# Mutations in a nanobody designed against a DUF1871 family protein

The starting design was a 126-residue nanobody modelled against a DUF1871 family protein from Bacillaceae.

Target: MEKGAIYTHFPQGCVLIAYKEEINMERSANNVVTKHVNNWDPELLLEMGAPDDEYEFEIERITKEISRCQDEIEVAEVIKDIFDDSFGRDFPLEECLEIAKKIWVNLHN

Starting design: QVQLQESGGGLVMTGGSLRLSCAVSGRIKRQFSMAWFRQAPGKEREFVSGMSASGDETYSADSVKDRFTISRDKTKNTVYLQMNSLKPEDTAVYYCAASLFRSADFIYNEALMAYWGQGTQVTVSS

Predicted complex (target, then binder):
């Protein structure tokens, strides 16, 4: 069981490191998504005086999907799907792509 | 599209009670702040009661705040207005409305409501 003791410490250490890195990446992605969604403010909610967390429902959902995106087009599709779903209207993909490009660049800098 | 449908209106005697329901339908996962408005014949539409999207903050007009209670059933996506101790001056068409905001800061302002129901008649007789 010599191998088992070494394996136990090594796999557990690797799992903890990966878990912490995933949390840090998700928090950083959340910050980037928050910045660009709030600046976009497509429903003018923040401009009209809503609190800074008005879009947090959409931001959280986008952030959870974004790690699986392979390019800015997939990010735009995620943004569109979530915003269409949240507000019951058709958000133009071209508009969503403009935001997605900014998010993609900031995540891969 | 979001659709709002009121129900529960009708004829009731002075001092009686009614519960209005507002069912929210559509393929929408975001929740909105909600309000009830009413319009009596020959009068302008007025705010009655409203709530934040979470339901944690509720507000009612001074004329009804001791008698009317707004609430929601999160599982049914339905908002209620419990109306007690009804008076003839409560006779009106009652409308459910939703804003695009989650915050209750804007529930008084009918111009900021994005979705409206068709209304339900409440008639309070002597």
């Amino acid at each position: 069981m010599e191998k088992g003791a070494i394996y136990t410490h090594f796999p557990q250490g690797c799992v903890l490191i990966a878990y912490k890195e995933e949390i840090n990446m998700e928090r950083s992605a959340n910050n980037v998504v928050t910045k660009h969604v709030n600046n976009w403010d497509p429903e003018l909610l923040l401009e009209m005086g809503a609190p800074d967390d008005e879009y947090e429902f959409e931001i959280e959902r986008i952030t959870k999907e974004i790690s699986r995106c392979q390019d800015e087009i997939e990010v735009a599709e995620v943004i569109k799907d979530i915003f269409d779903d949240s507000f019951g209207r058709d958000f133009p993909l071209e508009e969503c792509l403009e935001i997605a490009k900014k998010i993609w660049v900031n995540l891969h800098n | 599209q979001v659709q709002l449908q009121e129900s529960g209106g009708g004829l009731v005697m002075t001092g009686g009670s009614l519960r209005l329901s507002c069912a929210v339908s559509g393929r929408i996962k975001r929740q909105f702040s909600m309000a009830w408005f009413r319009q009596a014949p020959g009068k302008e539409r007025e705010f009655v009661s409203g709530m934040s999207a979470s339901g944690d903050e509720t507000y009612s007009a001074d004329s009804v705040k001791d008698r009317f209670t707004i609430s929601r059933d999160k599982t049914k996506n339905t908002v209620y207005l419990q109306m007690n101790s009804l008076k003839p001056e409560d006779t009106a068409v009652y409308y459910c409305a939703a804003s695009l905001f989650r915050s209750a800061d804007f529930i008084y302002n009918e111009a900021l409501m994005a979705y409206w129901g068709q209304g339900t008649q409440v008639t309070v007789s002597s």

In the binder's CDR1, Arg30 formed salt bridges with target Glu54 and Glu58, while Ile28 and Lys29 lay around target Asp85 to Gly88. In CDR3, Phe101, Ser103 and Phe106 covered a largely nonpolar patch between target Leu45 and Pro51, and the Arg102 backbone hydrogen-bonded to target Glu54.

All structures and effects reported here were computed, not measured. Numbering is sequential along each chain. Mutated residues are the binder's, and their contact partners are the target's.

## Arginine 27 to tyrosine, arginine 30 to asparagine

Arg27 grazed Asp85, while Arg30 paired with Glu54 and Glu58 and rested against Phe57, Ser86 and Phe87. This mutant was predicted to bind much more loosely than the start. It had no reliable placement, plausibly because asparagine cannot form those salt bridges, although neither mutation was isolated.

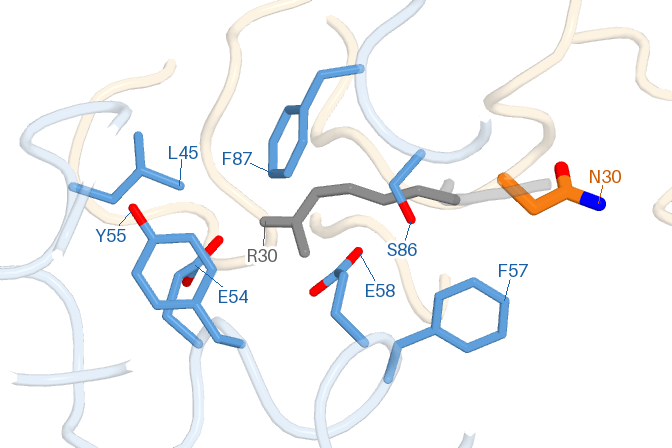
Arginine 30 to asparagine, overlaid on the earlier pose near Glu54 and Glu58, with the old side chain gray, the new one orange and target residues blue. Here and below, any dashes link polar atoms that lie close in one sampled model; the text follows the consensus of the predictions, so the two can differ.

## Arginine 102 to lysine

Arg102 bonded to Glu54 through its backbone. Lysine yielded a looser predicted binder. It kept that bond, packed against Asp53 and Glu54, and hydrogen-bonded to the Asp53 backbone, so the contacts do not explain the decline.

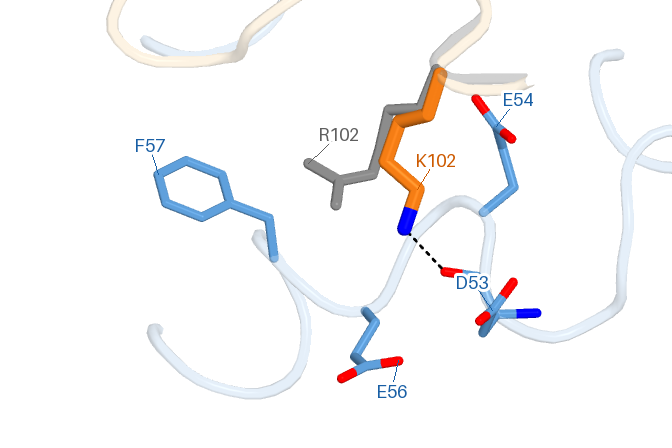
Arginine 102 to lysine, with target Asp53, Glu54 and Glu56.

## Arginine 102 to glycine

This mutation removed the same side chain entirely. The model indicated a greatly weakened interface, with no dependable pose. Glycine can still make backbone bonds, so lost charge or added loop flexibility may have been responsible.

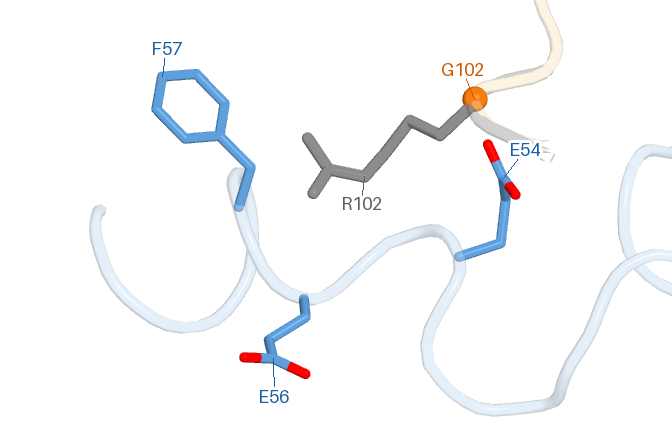
Arginine 102 to glycine, with target Glu54, Glu56 and Phe57.

## Lysine 29 to histidine, phenylalanine 101 to leucine

Lys29 touched Phe57 and Asp85 near the like-charged Arg61, and Phe101 packed against Leu45, Met48, Ala50 and Glu54. Predicted binding deteriorated. The mutant's position was uncertain, and neither mutation could be singled out.

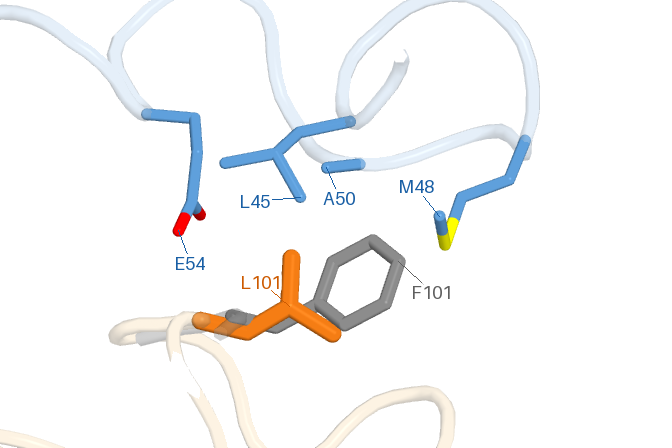
Phenylalanine 101 to leucine, with target Leu45, Met48 and Ala50.

## Arginine 27 to asparagine, arginine 30 to threonine

These mutations replaced the arginines beside Asp85 and the Glu54–Glu58 pair, respectively. The computed outcome was a large loss against the starting design. No convincing pose emerged, again consistent with a need for positive charge at position 30.

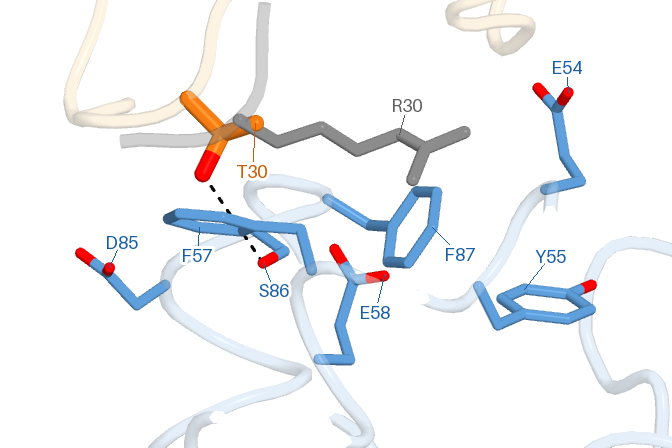
Arginine 30 to threonine, with target Glu54, Glu58 and Phe87.

## Serine 103 to leucine, phenylalanine 106 to glutamine

Ser103 lay against Pro51, and Phe106 covered Met48, Gly49 and Ala50. The mutant was predicted to bind far more loosely and could not be placed reliably. Leucine may have crowded the proline, or polar glutamine may have suited the nonpolar patch poorly.

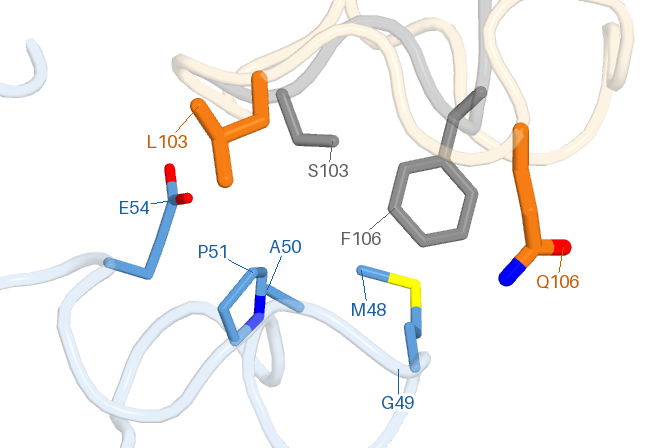
Serine 103 to leucine and phenylalanine 106 to glutamine, with target Met48 to Pro51.

## Phenylalanine 101 to serine

The Phe101 ring contacted Leu45, Met48, Ala50 and Glu54. Serine yielded a tighter predicted binder, which became the best design so far. Ser101 hydrogen-bonded to Glu54, while the ring's packing and the Phe106 contact with Gly49 disappeared. A small hydroxyl probably suited the neighboring carboxylate better than a bulky ring.

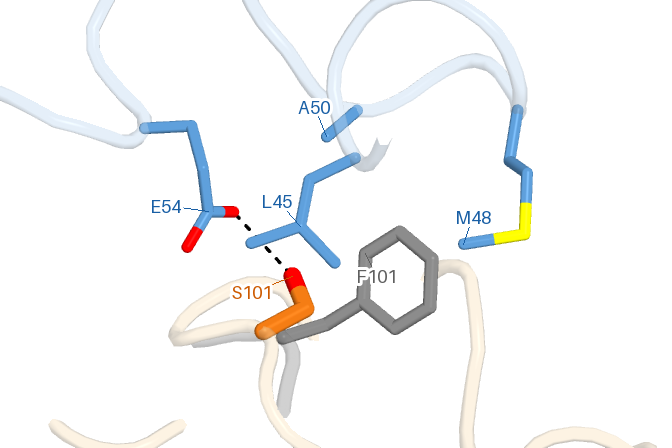
Phenylalanine 101 to serine, with target Leu45, Met48 and Glu54.

## Serine 101 to phenylalanine, alanine 111 to glycine

Ser101 bonded to Glu54, whereas Ala111 had no persistent contact. The model indicated a weaker interface than in the best design so far. Phe101 regained its packing at the expense of the hydrogen bond, and Gly111 made no lasting contact. Reversing the preceding mutation was the likely cause.

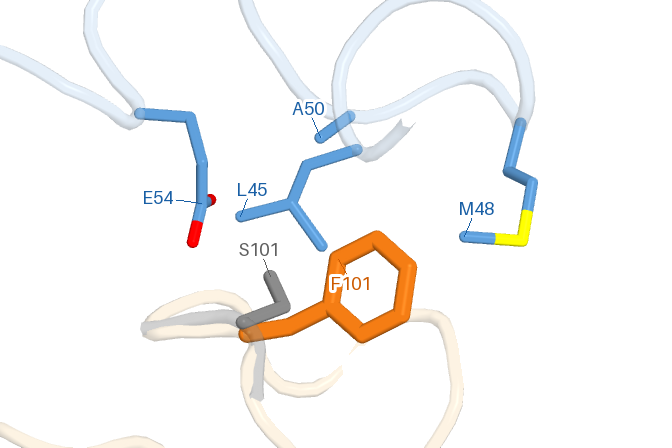
Serine 101 to phenylalanine, with target Met48, Ala50 and Glu54.

## Serine 101 to aspartate, phenylalanine 106 to methionine

Ser101 engaged Glu54, and Phe106 rested on Met48 and Ala50. Predicted binding deteriorated sharply, leaving no trustworthy pose. Repulsion between Asp101 and Glu54 or loss of the flat aromatic surface could each have contributed.

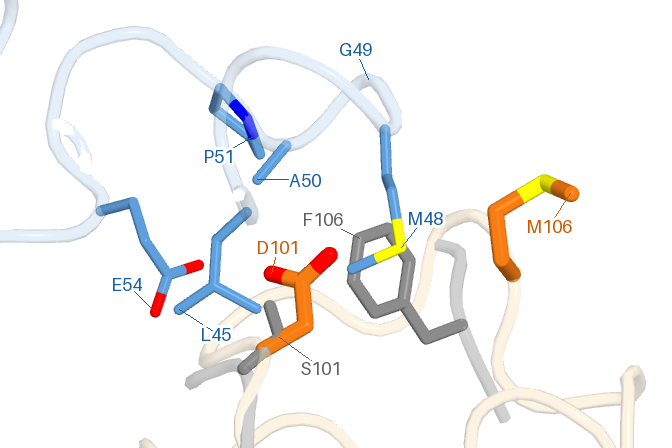
Serine 101 to aspartate and phenylalanine 106 to methionine, overlaid on the earlier pose near Met48 and Glu54.

## Isoleucine 28 to glycine, aspartate 105 to asparagine

Ile28 now only brushed Asp85 through Gly88, and Asp105 lightly touched Gly49 and Pro51. The computed outcome was a gain, and both mutations were carried forward. Gly28 grazed Asp85, while Asn105 hydrogen-bonded to the Gly49 backbone. That bond, one less negative charge near an acidic surface, or a more flexible CDR1 may have helped.

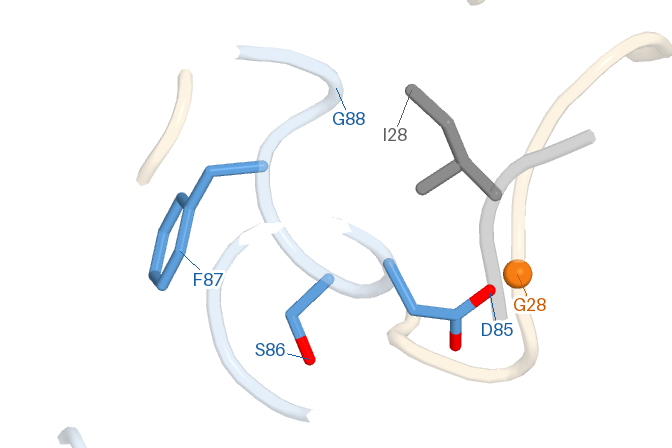
Isoleucine 28 to glycine, with target Asp85 to Gly88.

## Arginine 102 to aspartate, tyrosine 115 to phenylalanine

In the best design so far, Arg102 bonded to Asp53 and Glu54 and formed a salt bridge with Glu56. Tyr115 hydrogen-bonded to the Phe87 backbone. The mutant was predicted to bind much more loosely, without a settled pose. Charge reversal among acidic residues was a plausible cause, but the tyrosine hydroxyl was also lost.

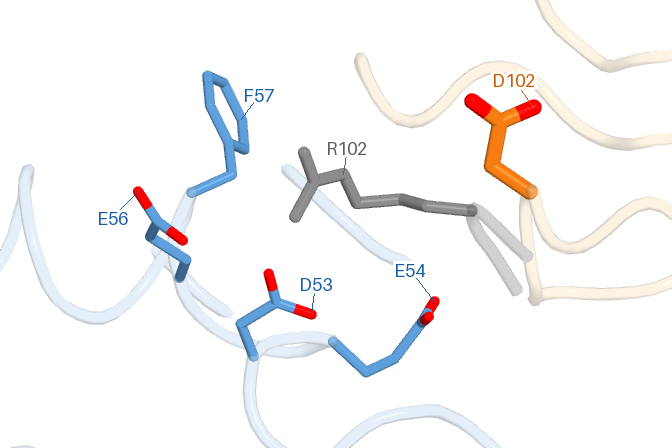
Arginine 102 to aspartate, with target Asp53, Glu54 and Glu56.

## Lysine 29 to threonine, leucine 100 to lysine

Lys29 packed against Phe57, and Leu100 against Leu45. Together, the mutations yielded a tighter predicted binder and were retained. Lys100 formed a salt bridge with Glu43. Thr29 hydrogen-bonded to the side chain and backbone of Asp85 and paired backbone to backbone with Asp85 and Ser86. Binder Arg30 gained a backbone bond to Ser86 but stopped packing against Phe57 and Glu58, while Arg102 now rested on Phe57. Closer backbone pairing and the added salt bridge may both have mattered.

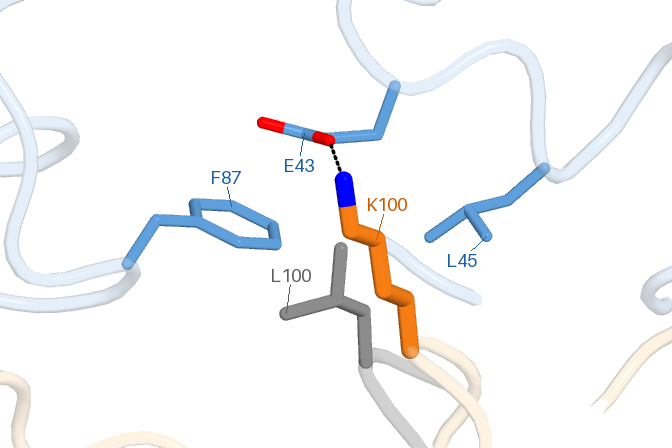
Leucine 100 to lysine, with target Glu43, Leu45 and Phe87.

## Alanine 104 to leucine, tyrosine 108 to serine

Neither CDR3 residue touched the target consistently. The model indicated a weaker interface than in the best design so far. The replacements made no lasting contacts either, so any effect was presumably indirect, perhaps through loop shape.

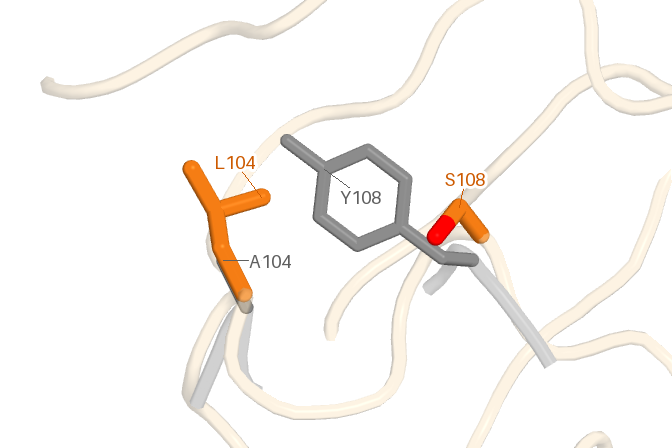
Alanine 104 to leucine and tyrosine 108 to serine, with no target residue close enough to draw.

## Asparagine 105 to serine

Asn105 hydrogen-bonded to the Gly49 backbone. Predicted binding remained essentially unchanged, and asparagine was kept. Ser105 only skimmed Gly49, Ala50 and Pro51, and binder Phe106 lost the Gly49 contact it had regained. The asparagine's hydrogen bond therefore appeared dispensable.

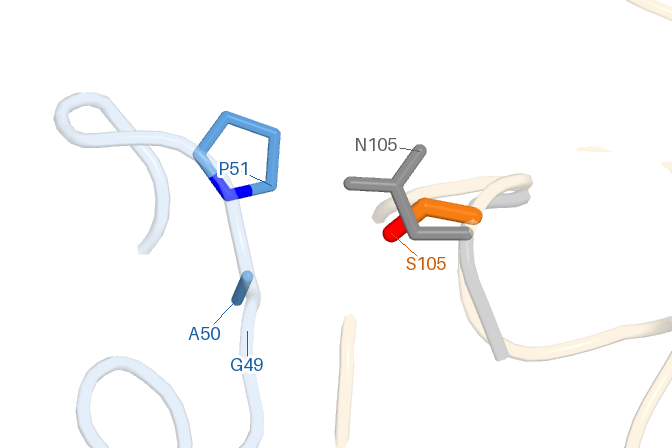
Asparagine 105 to serine, with target Gly49, Ala50 and Pro51.

## Glutamine 31 to glutamate, phenylalanine 32 to leucine

Both CDR1 residues lacked stable target contacts. The computed outcome was a wash, and the mutations were not adopted. Glu31 and Leu32 also stayed out of the interface, which probably explained the tolerance.

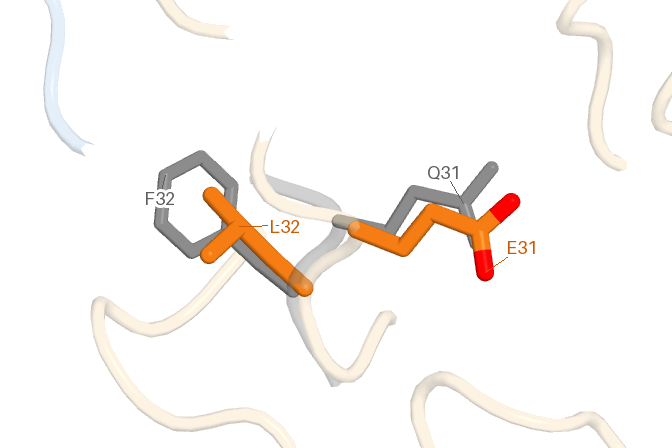
Glutamine 31 to glutamate and phenylalanine 32 to leucine, with no target residue close enough to draw.

## Arginine 30 to threonine, arginine 102 to phenylalanine

Arg30 engaged Glu54, Glu58, Ser86 and Phe87, while Arg102 contacted Glu54 and Phe57. The mutant was predicted to bind far more loosely than the best design so far. It had no credible pose, probably because two positive charges facing the acidic helix were removed together.

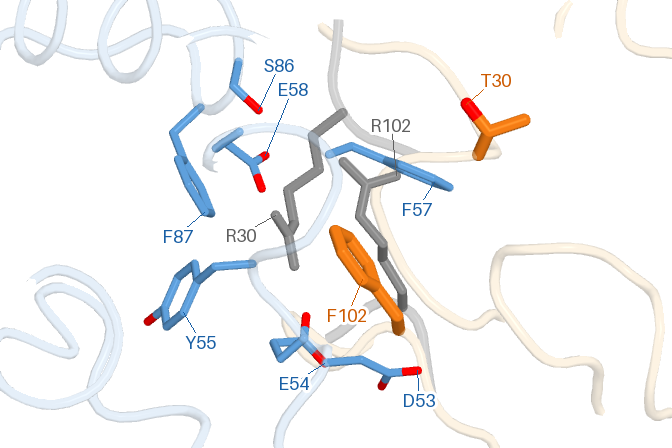
Arginine 30 to threonine and arginine 102 to phenylalanine, overlaid on the earlier pose near Glu54, Phe57 and Glu58.

## The resulting design and what the predictions favor

The best design overall carried Gly28, Thr29, Lys100, Ser101 and Asn105. It was predicted to bind far better than the start, with moderate confidence in the modelled interface.

Final design: QVQLQESGGGLVMTGGSLRLSCAVSGRGTRQFSMAWFRQAPGKEREFVSGMSASGDETYSADSVKDRFTISRDKTKNTVYLQMNSLKPEDTAVYYCAASKSRSANFIYNEALMAYWGQGTQVTVSS

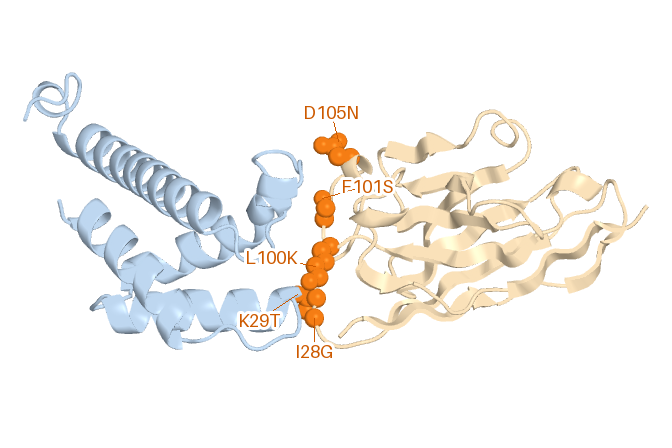
The final complex, with the target pale blue, the binder pale orange and side chains differing from the start as orange spheres.

The predictions favored positive charges and hydrogen-bond donors facing the target's acidic residues. Target Glu54 was central, engaging binder Arg30, Ser101 and Arg102. Single mutations supported arginine at 102, where even lysine fell short, and serine over phenylalanine at 101. Evidence from paired mutations was less direct, but favored Arg30 across Glu54 and Glu58, Lys100 opposite Glu43, and Thr29 against Asp85 and Ser86. It also favored small Ser103 beside Pro51 and aromatic Phe106 over Leu45 to Ala50. Position 105 accepted either neutral polar residue tried.

The predictions argued against removing Arg30 or Arg102, placing aspartate at 101 or 102, and assuming that CDR3 residues without target contacts can be changed freely.